Student: The target is a DUF2513 domain-containing protein from Hyphomicrobiales: MLPNPVDVAIRVARVKVSHLEGREDDMKRDMEVVRKVLKAIQDRADAKPVYLEIDGIEDDVVALHVALLHEAGYIRGIAFTTLSDQFARIAVQDLTWQGHEFAGALLTDDGTWQKVKTAFGPEKLATAPLKMIENVTTQALTAWAIKQIGL

The starting design is a 76-residue minibinder: SLERAIERLMRGFSRAERRAFRSIFRRLLRAVREAGVRLPPKIILNNAEAARRLVLKQRERALRESGGGPYARAAQ

Folding the sequences together gives this model.
């Protein structure tokens, strides 16, 4: 049985309004996803272009974070845009030099990362410059290392 | 270069202070490596800067314990 055209139109309108009103929140950067994307690329055996997939994370969320990191200059890849895509899709090859440096800092141990998350809080962690997060993470790791050697 | 930056951090150090710097620096990098973290230039430099601060802190403490005074601040 086909849905009532009026009901379909109302549902489409509600989806459009909800999508527009929630768009800023849906575009919010999640640094846990950033870390998983960097780890996944770092762990690849080759640089053949591929649309990255991460178990447990929706493909659009992964693709958004890949696009953000590509825009930041951390990912090398091939950008494709179609009429049906909300953002450019990046066939990931590997990390750039800057991407390796960023990943090396950001992919720290869980304890150090937890301290970084606490220091920023959720709002600033989602919006702070990526370079600032890299710097704070590096500093937190060094503070930990000083404690390990008894100084 | 990374080597040049590290050499600059030891500028003005005595022979004993250079030895202390290298010892602390190597121990910091070992701790980071044992945590499973890679050592890109930024992490290396941050730990070298920390080693410098620790050596300078040791210098300041030694000056205070030898009688202290204004010249300890002037050495900074």
């Amino acid at each position: 049985m086909l849905p009532n055209p009026v009901d379909v139109a109302i549902r489409v309108a509600r989806v459009k309004v909800s999508h527009l009103e929630g768009r800023e929140d849906d575009m919010k950067r999640d640094m846990e996803v950033v870390r998983k994307v960097l780890k996944a690329i770092q762990d690849r055996a080759d640089a053949k272009p591929v649309y990255l997939e991460i178990d447990g994370i929706e493909d659009d969320v992964v693709a958004l974070h890949v696009a953000l990191l590509h825009e930041a200059g951390y990912i090398r890849g091939i950008a494709f845009t179609t009429l049906s895509d909300q953002f450019a899709r990046i066939a990931v090859q590997d990390l750039t030099w800057q991407g390796h440096e960023f990943a090396g800092a950001l992919l720290t141990d869980d304890g150090t990362w937890q301290k970084v998350k606490t220091a920023f809080g959720p709002e600033k962690l989602a919006t702070a410059p990526l370079k600032m997060i890299e710097n704070v993470t590096t500093q937190a790791l060094t503070a930990w290392a000083i404690k390990q050697i008894g100084l | 270069s990374l080597e040049r930056a590290i050499e600059r951090l030891m500028r003005g150090f005595s022979r004993a202070e250079r030895r202390a710097f290298r010892s602390i620096f190597r121990r910091l990098l070992r701790a980071v490596r044992e945590a499973g973290v890679r050592l890109p230039p930024k992490i290396i430099l941050n730990n070298a800067e920390a080693a410098r601060r620790l050596v300078l802190k040791q210098r300041e403490r030694a000056l205070r314990e030898s009688g202290g005074g204004p010249y300890a601040r002037a050495a900074q």

How does it sit?

Tutor: The structures and outcomes here are a model's predictions, plausible but unmeasured. Every residue we discuss numbered above 76 is the target's; the rest are the binder's.

On the binder's second helix, Leu28 rests against target Ala145, Ile146 and Ile149. Around it, Ile24 meets Leu151, Arg27 hydrogen-bonds to the Ile149 backbone, and Ala31, Val32 and Ala35 touch Ala145, Leu141 and Trp144 respectively. A loop carrying Val37 and Pro40 leads into the third helix, where Lys42 lies by target Glu101 and Glu134, Asn46 and Asn47 hydrogen-bond to Thr142, and Leu54 contacts Ile146 and Leu151. This design is our template until a variant outranks it.

Student: What does I24V+R27E+N46M do?

Tutor: It ranks far worse, with no reliable pose. Val24 shortens the side chain meeting target Leu151, Glu27 cannot donate arginine's hydrogen bond to Ile149, and Met46 lacks the amide that bonded to Thr138 and Thr142. Their effects can't be separated.

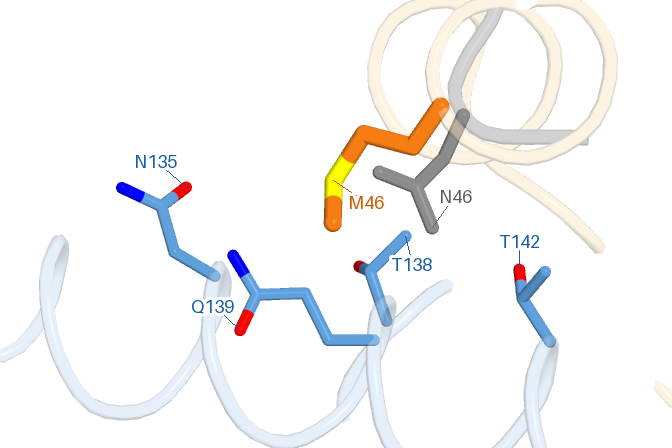
N46M overlaid on the template's pose near target Thr138 and Thr142, with the old side chain gray, the new orange and target residues blue. In every panel, a dashed line is a polar contact in that particular model; a bond that most other predictions lack is treated as absent in the text.

Student: And A31V+K42R?

Tutor: The pair is predicted to diminish binding. Val31 reaches target Trp144 and Gln148 as well as Ala145, and Arg42 forms salt bridges with Glu101 and Glu134. But binder Val32 leaves Leu141, and both asparagines lose their bonds to Thr142. Local gains may come at the expense of fit elsewhere.

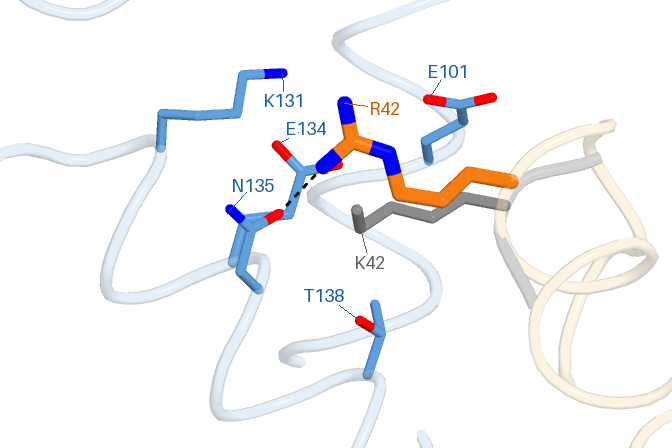
K42R among target Glu101, Lys131, Glu134 and Asn135.

Student: What about K42S+N47D?

Tutor: The predicted effect is strongly negative, and the model cannot place the binder confidently. Serine is probably too short for Lys42's contacts with target Glu101, Glu134 and Asn135, while Asp47 puts a charge beside Thr142. Either could be responsible.

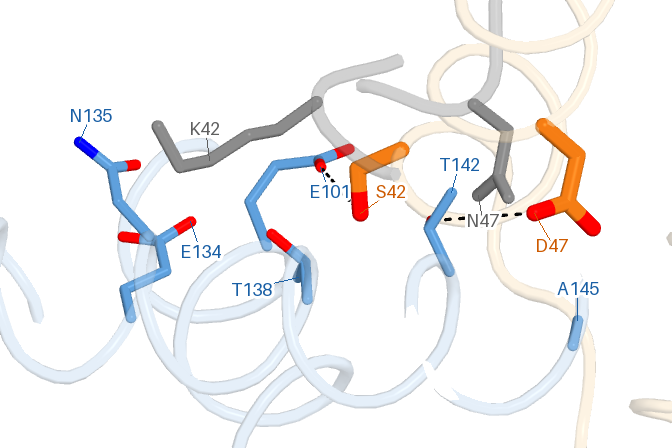
K42S+N47D near target Glu101, Glu134 and Thr142.

Student: How does L28E+I43F fare?

Tutor: It is predicted to be highly damaging, leaving no dependable pose. Glu28 brings a carboxylate to the nonpolar patch of target Ala145, Ile146 and Ile149, and Phe43 adds bulk where isoleucine met Ala105. Both are plausible causes.

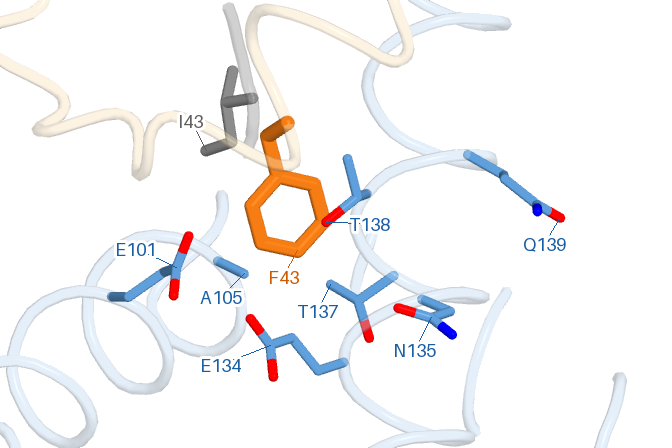
I43F superimposed on the template's pose near target Ala105 and Thr138.

Student: And L28D alone?

Tutor: That ranks far worse, again without a trustworthy pose. Aspartate probably gives up leucine's hydrophobic packing and would have to shed water beside target Ile146 and Ile149, whose side chains offer no polar partner.

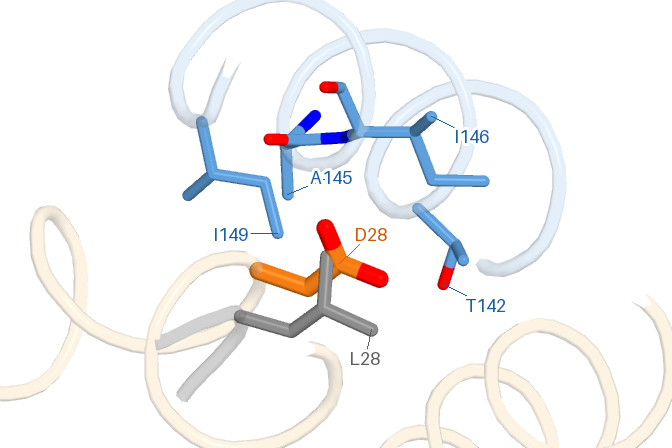
L28D overlaid on the template's pose by target Ala145, Ile146 and Ile149.

Student: What happens with A35R+A72G?

Tutor: It is predicted to boost binding and becomes the template. At the end of the second helix, Arg35 keeps alanine's contact with target Trp144 and adds a salt bridge to Asp109. Arginine suits such a spot, with a stem that can lie against a ring and a charged tip. Position 72 has no steady target contact either way, so Arg35 is the likelier cause, though it isn't tested alone.

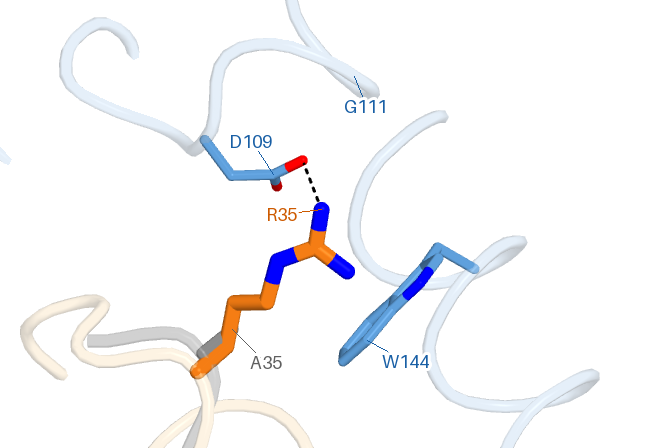
A35R beside target Asp109 and Trp144.

Student: What does L28F+A31L+K42H do?

Tutor: It is predicted to be severely deleterious, and the pose becomes uncertain. Phe28 and Leu31 both add bulk against the target helix around Ala145, so crowding is possible. His42 also replaces the lysine that bonded to Asn135, which clouds the blame.

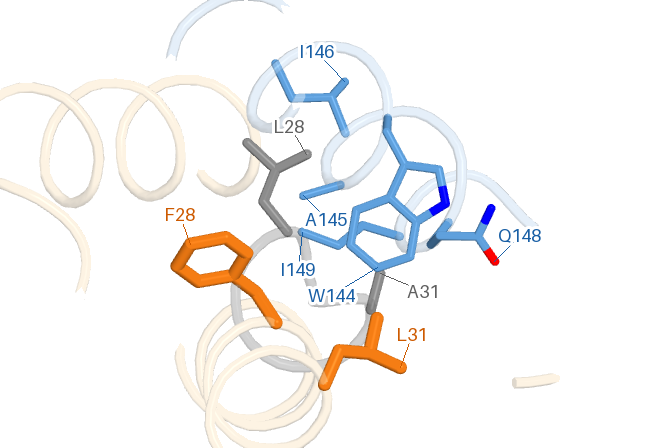
L28F+A31L facing target Trp144, Ala145, Ile146 and Ile149.

Student: And N46Y?

Tutor: It is predicted to be neutral, so the template stays. Asparagine's hydrogen bonds to target Thr138 and Thr142 give way to tyrosine lying across both and Gln139, while binder Ile43 loses touch with Leu141. The broader packing may offset those losses.

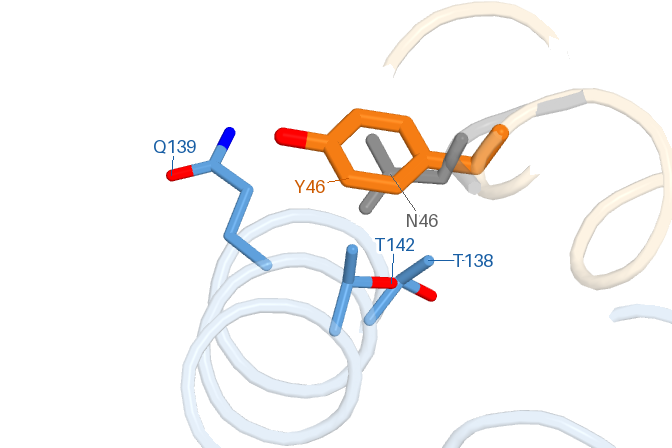
N46Y over target Thr138, Gln139 and Thr142.

Student: How about R35H+P41Q?

Tutor: This ranks far worse. His35 still touches target Trp144 but loses the Asp109 salt bridge, and binder Val37 leaves Leu141. Gln41 gains contact with Trp97 and a backbone hydrogen bond to Glu101. I suspect the shorter, mostly uncharged histidine, though the edits come together.

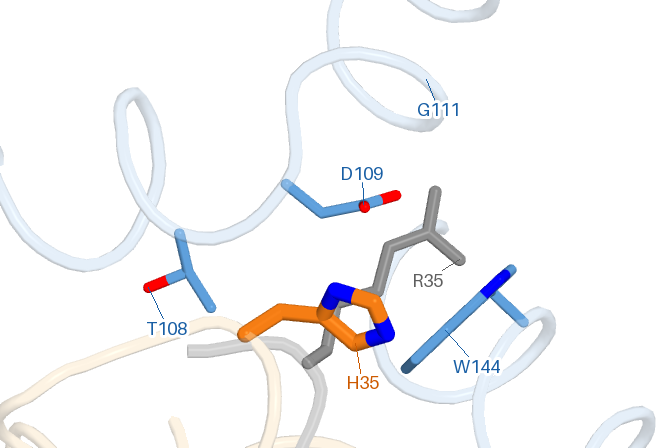
R35H near target Asp109 and Trp144.

Student: What comes of P40T?

Tutor: It is predicted to be beneficial, and the template takes it. In the binder's loop, proline rested on target Gly104, whereas threonine only grazes Gly104 and Glu101. The contacts don't explain the gain; a less constrained backbone is one possibility.

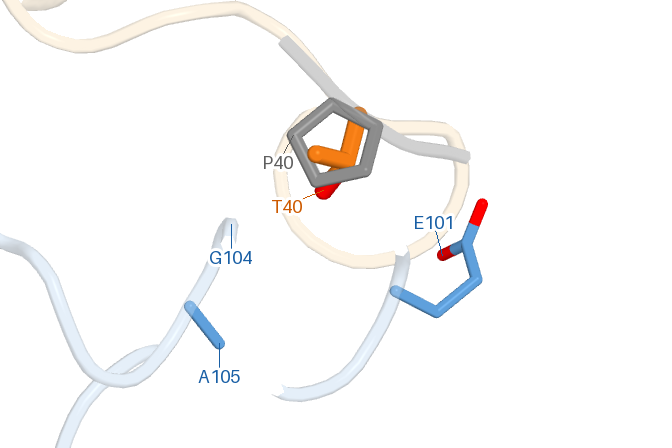
P40T by target Glu101, Gly104 and Ala105.

Student: And L28S?

Tutor: The predicted effect is strongly negative, with no convincing pose. Serine is uncharged, so charge alone seems not to explain the aspartate result. Both likely fail to cover target Ala145, Ile146 and Ile149 as leucine does.

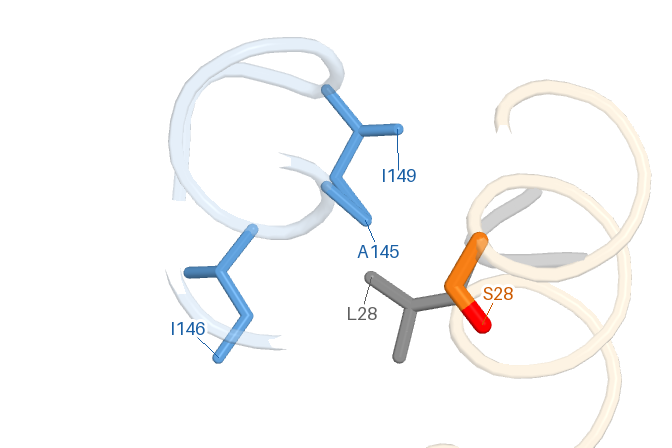
L28S superimposed on the template's pose by target Ala145, Ile146 and Ile149.

Student: What does K42N do?

Tutor: It is predicted to be tolerated, without displacing the template. Lys42 now has a salt bridge to target Glu134 but sits near the like-charged Lys131. Asparagine drops both and hydrogen-bonds to Glu101 and Glu134, apparently an even trade.

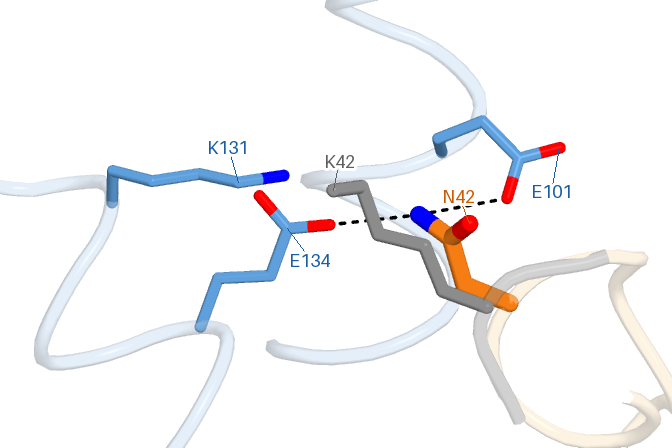
K42N among target Glu101, Lys131 and Glu134.

Student: And I24L+R27K+N47L?

Tutor: They rank about level with the template, which stays. Leu24 only brushes target Ile149 and Leu151, while Lys27 and Leu47 keep touching Ile149 and Thr142 respectively but lose their hydrogen bonds. Binder Asn46 loses its Thr142 bond too, and Ala31 leaves Ala145. These contacts seem dispensable in this combination.

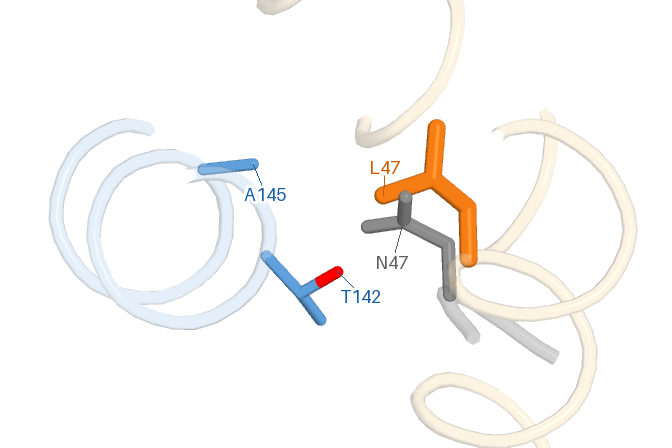
N47L next to target Thr142 and Ala145.

Student: What about P41H+K42N+N47I?

Tutor: The combination is predicted to be advantageous and becomes the template. At the start of the third helix, His41 lies against target Trp97. It and Asn42 both make backbone hydrogen bonds to Glu101, and Asn42 also bonds to Glu134. Ile47 gives up its hydrogen bond and scarcely reaches Thr142.

Removing proline frees a backbone NH, which a glutamate can accept at a helix start. Since K42N alone is neutral, His41 is a plausible contributor, but it isn't isolated, and Gln41 makes similar contacts in a variant that ranks far worse.

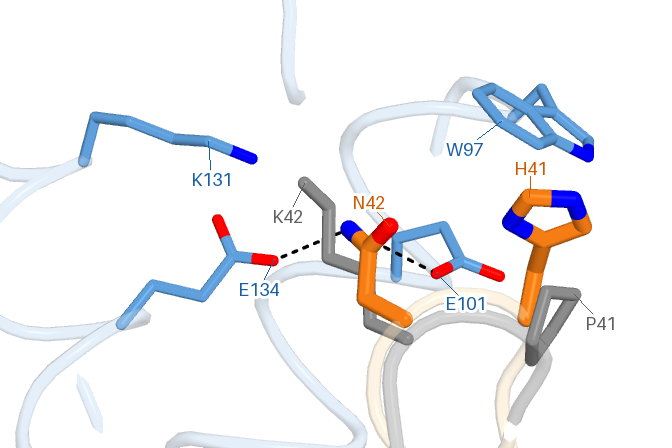
P41H+K42N by target Trp97, Glu101 and Glu134.

Student: What happens with I47N+L63A?

Tutor: The predicted effect is negligible, and neither edit is kept. Asn47 regains its hydrogen bond to target Thr142, and position 63 has no steady target contact. This suggests that Ile47 contributes little to the previous step's gain.

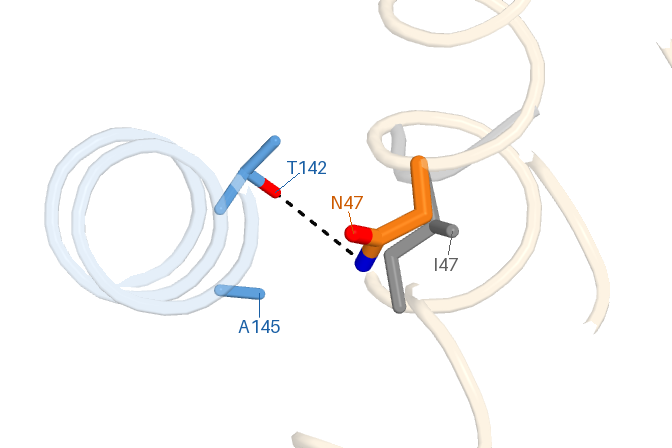
I47N beside target Thr142 and Ala145.

Student: And I24A+R27F+L28V?

Tutor: It is predicted to diminish binding sharply, and no reliable pose emerges. Ala24 and Val28 shrink the side chains covering target Leu151, Ile146 and Ile149, and Phe27 cannot bond to the Ile149 backbone. Lost hydrophobic coverage would fit the other edits at 28, but valine isn't tested alone.

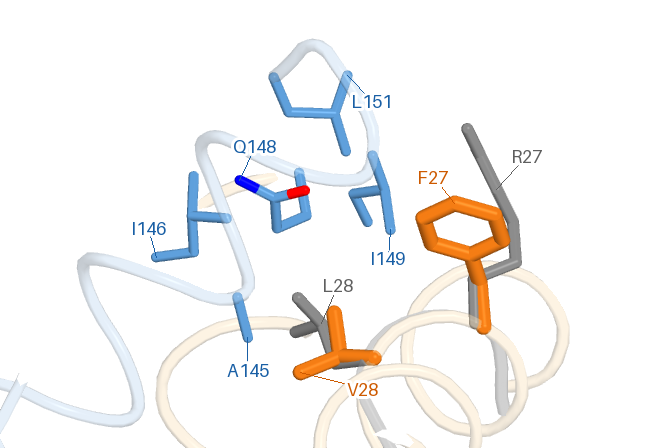
R27F+L28V overlaid on the template's pose near target Ile146, Ile149 and Leu151.

Student: How does L29I+I47N fare?

Tutor: It ranks about the same, so the template holds. Position 29 makes no lasting target contact, and Asn47 again restores the Thr142 bond with no apparent benefit.

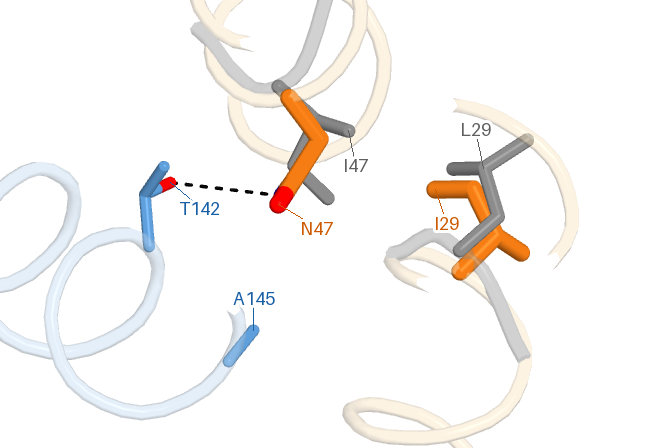
L29I+I47N, with target Thr142 and Ala145.

Student: What about Y71H?

Tutor: It is predicted to be neutral and isn't kept. Neither ring engages the target steadily from this binder loop.

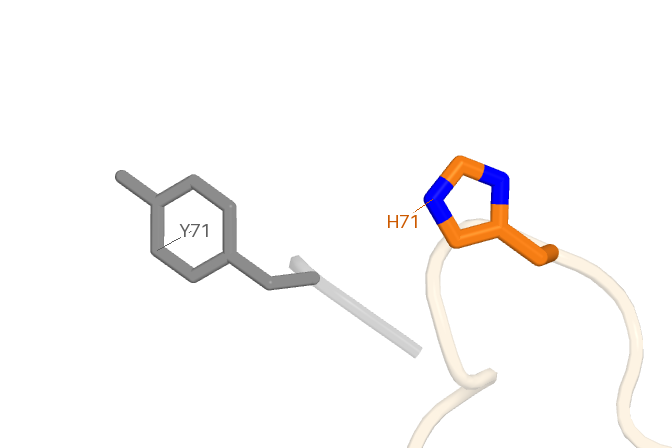
Y71H, with the old binder laid onto the new pose and no target residue close enough to draw.

Student: And N46Y on the current template?

Tutor: Again it is predicted to be tolerated, and again the template stays. Tyrosine trades the hydrogen bond to target Thr142 for contact with Gln139, while still touching Thr138. This surface seems to accept an amide or a ring.

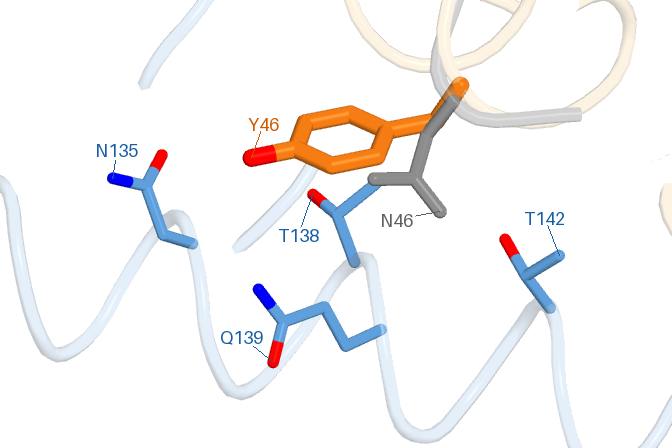
N46Y near target Thr138, Gln139 and Thr142.

Student: Which design is best overall?

Tutor: The one carrying A35R+P40T+P41H+K42N+N47I+A72G, which ranks far better than the start and has a confidently predicted interface: SLERAIERLMRGFSRAERRAFRSIFRRLLRAVRERGVRLTHNIILNIAEAARRLVLKQRERALRESGGGPYGRAAQ

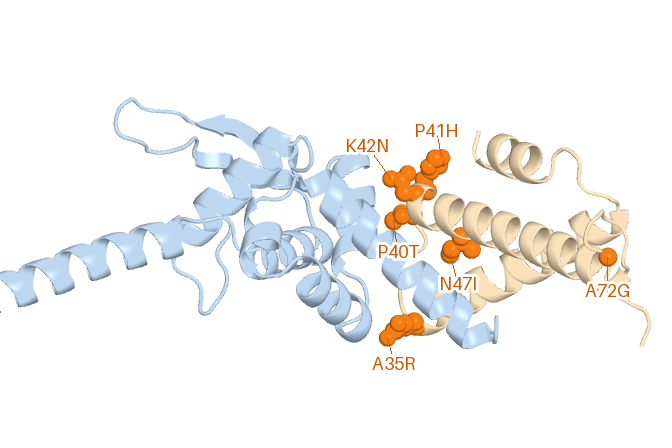
The whole final complex, target pale blue and binder pale orange, with side chains that differ from the start as orange spheres.

Student: So what does this target want from a binder?

Tutor: The predictions favor a hydrophobic center, with binder Leu28 on target Ala145, Ile146 and Ile149. Around it, Ile24 and Leu54 meet Leu151, and Val32, Val37 and Ile43 meet Leu141, though these aren't tested singly.

At the edges, they favor a long, positive side chain at 35, spanning target Trp144 and Asp109, and threonine over proline at 40. His41 and Asn42 do well as part of a combination, offering a ring to Trp97 and hydrogen-bond donors to Glu101 and Glu134. Positions 46 and 47 are more forgiving: asparagine or tyrosine serves at 46, and asparagine, leucine or isoleucine at 47.

Above all, the predictions argue against small polar or charged residues at 28. Bulkier residues at 31, histidine at 35 and acids at 27 or 47 also warrant caution, although each appears only alongside other edits.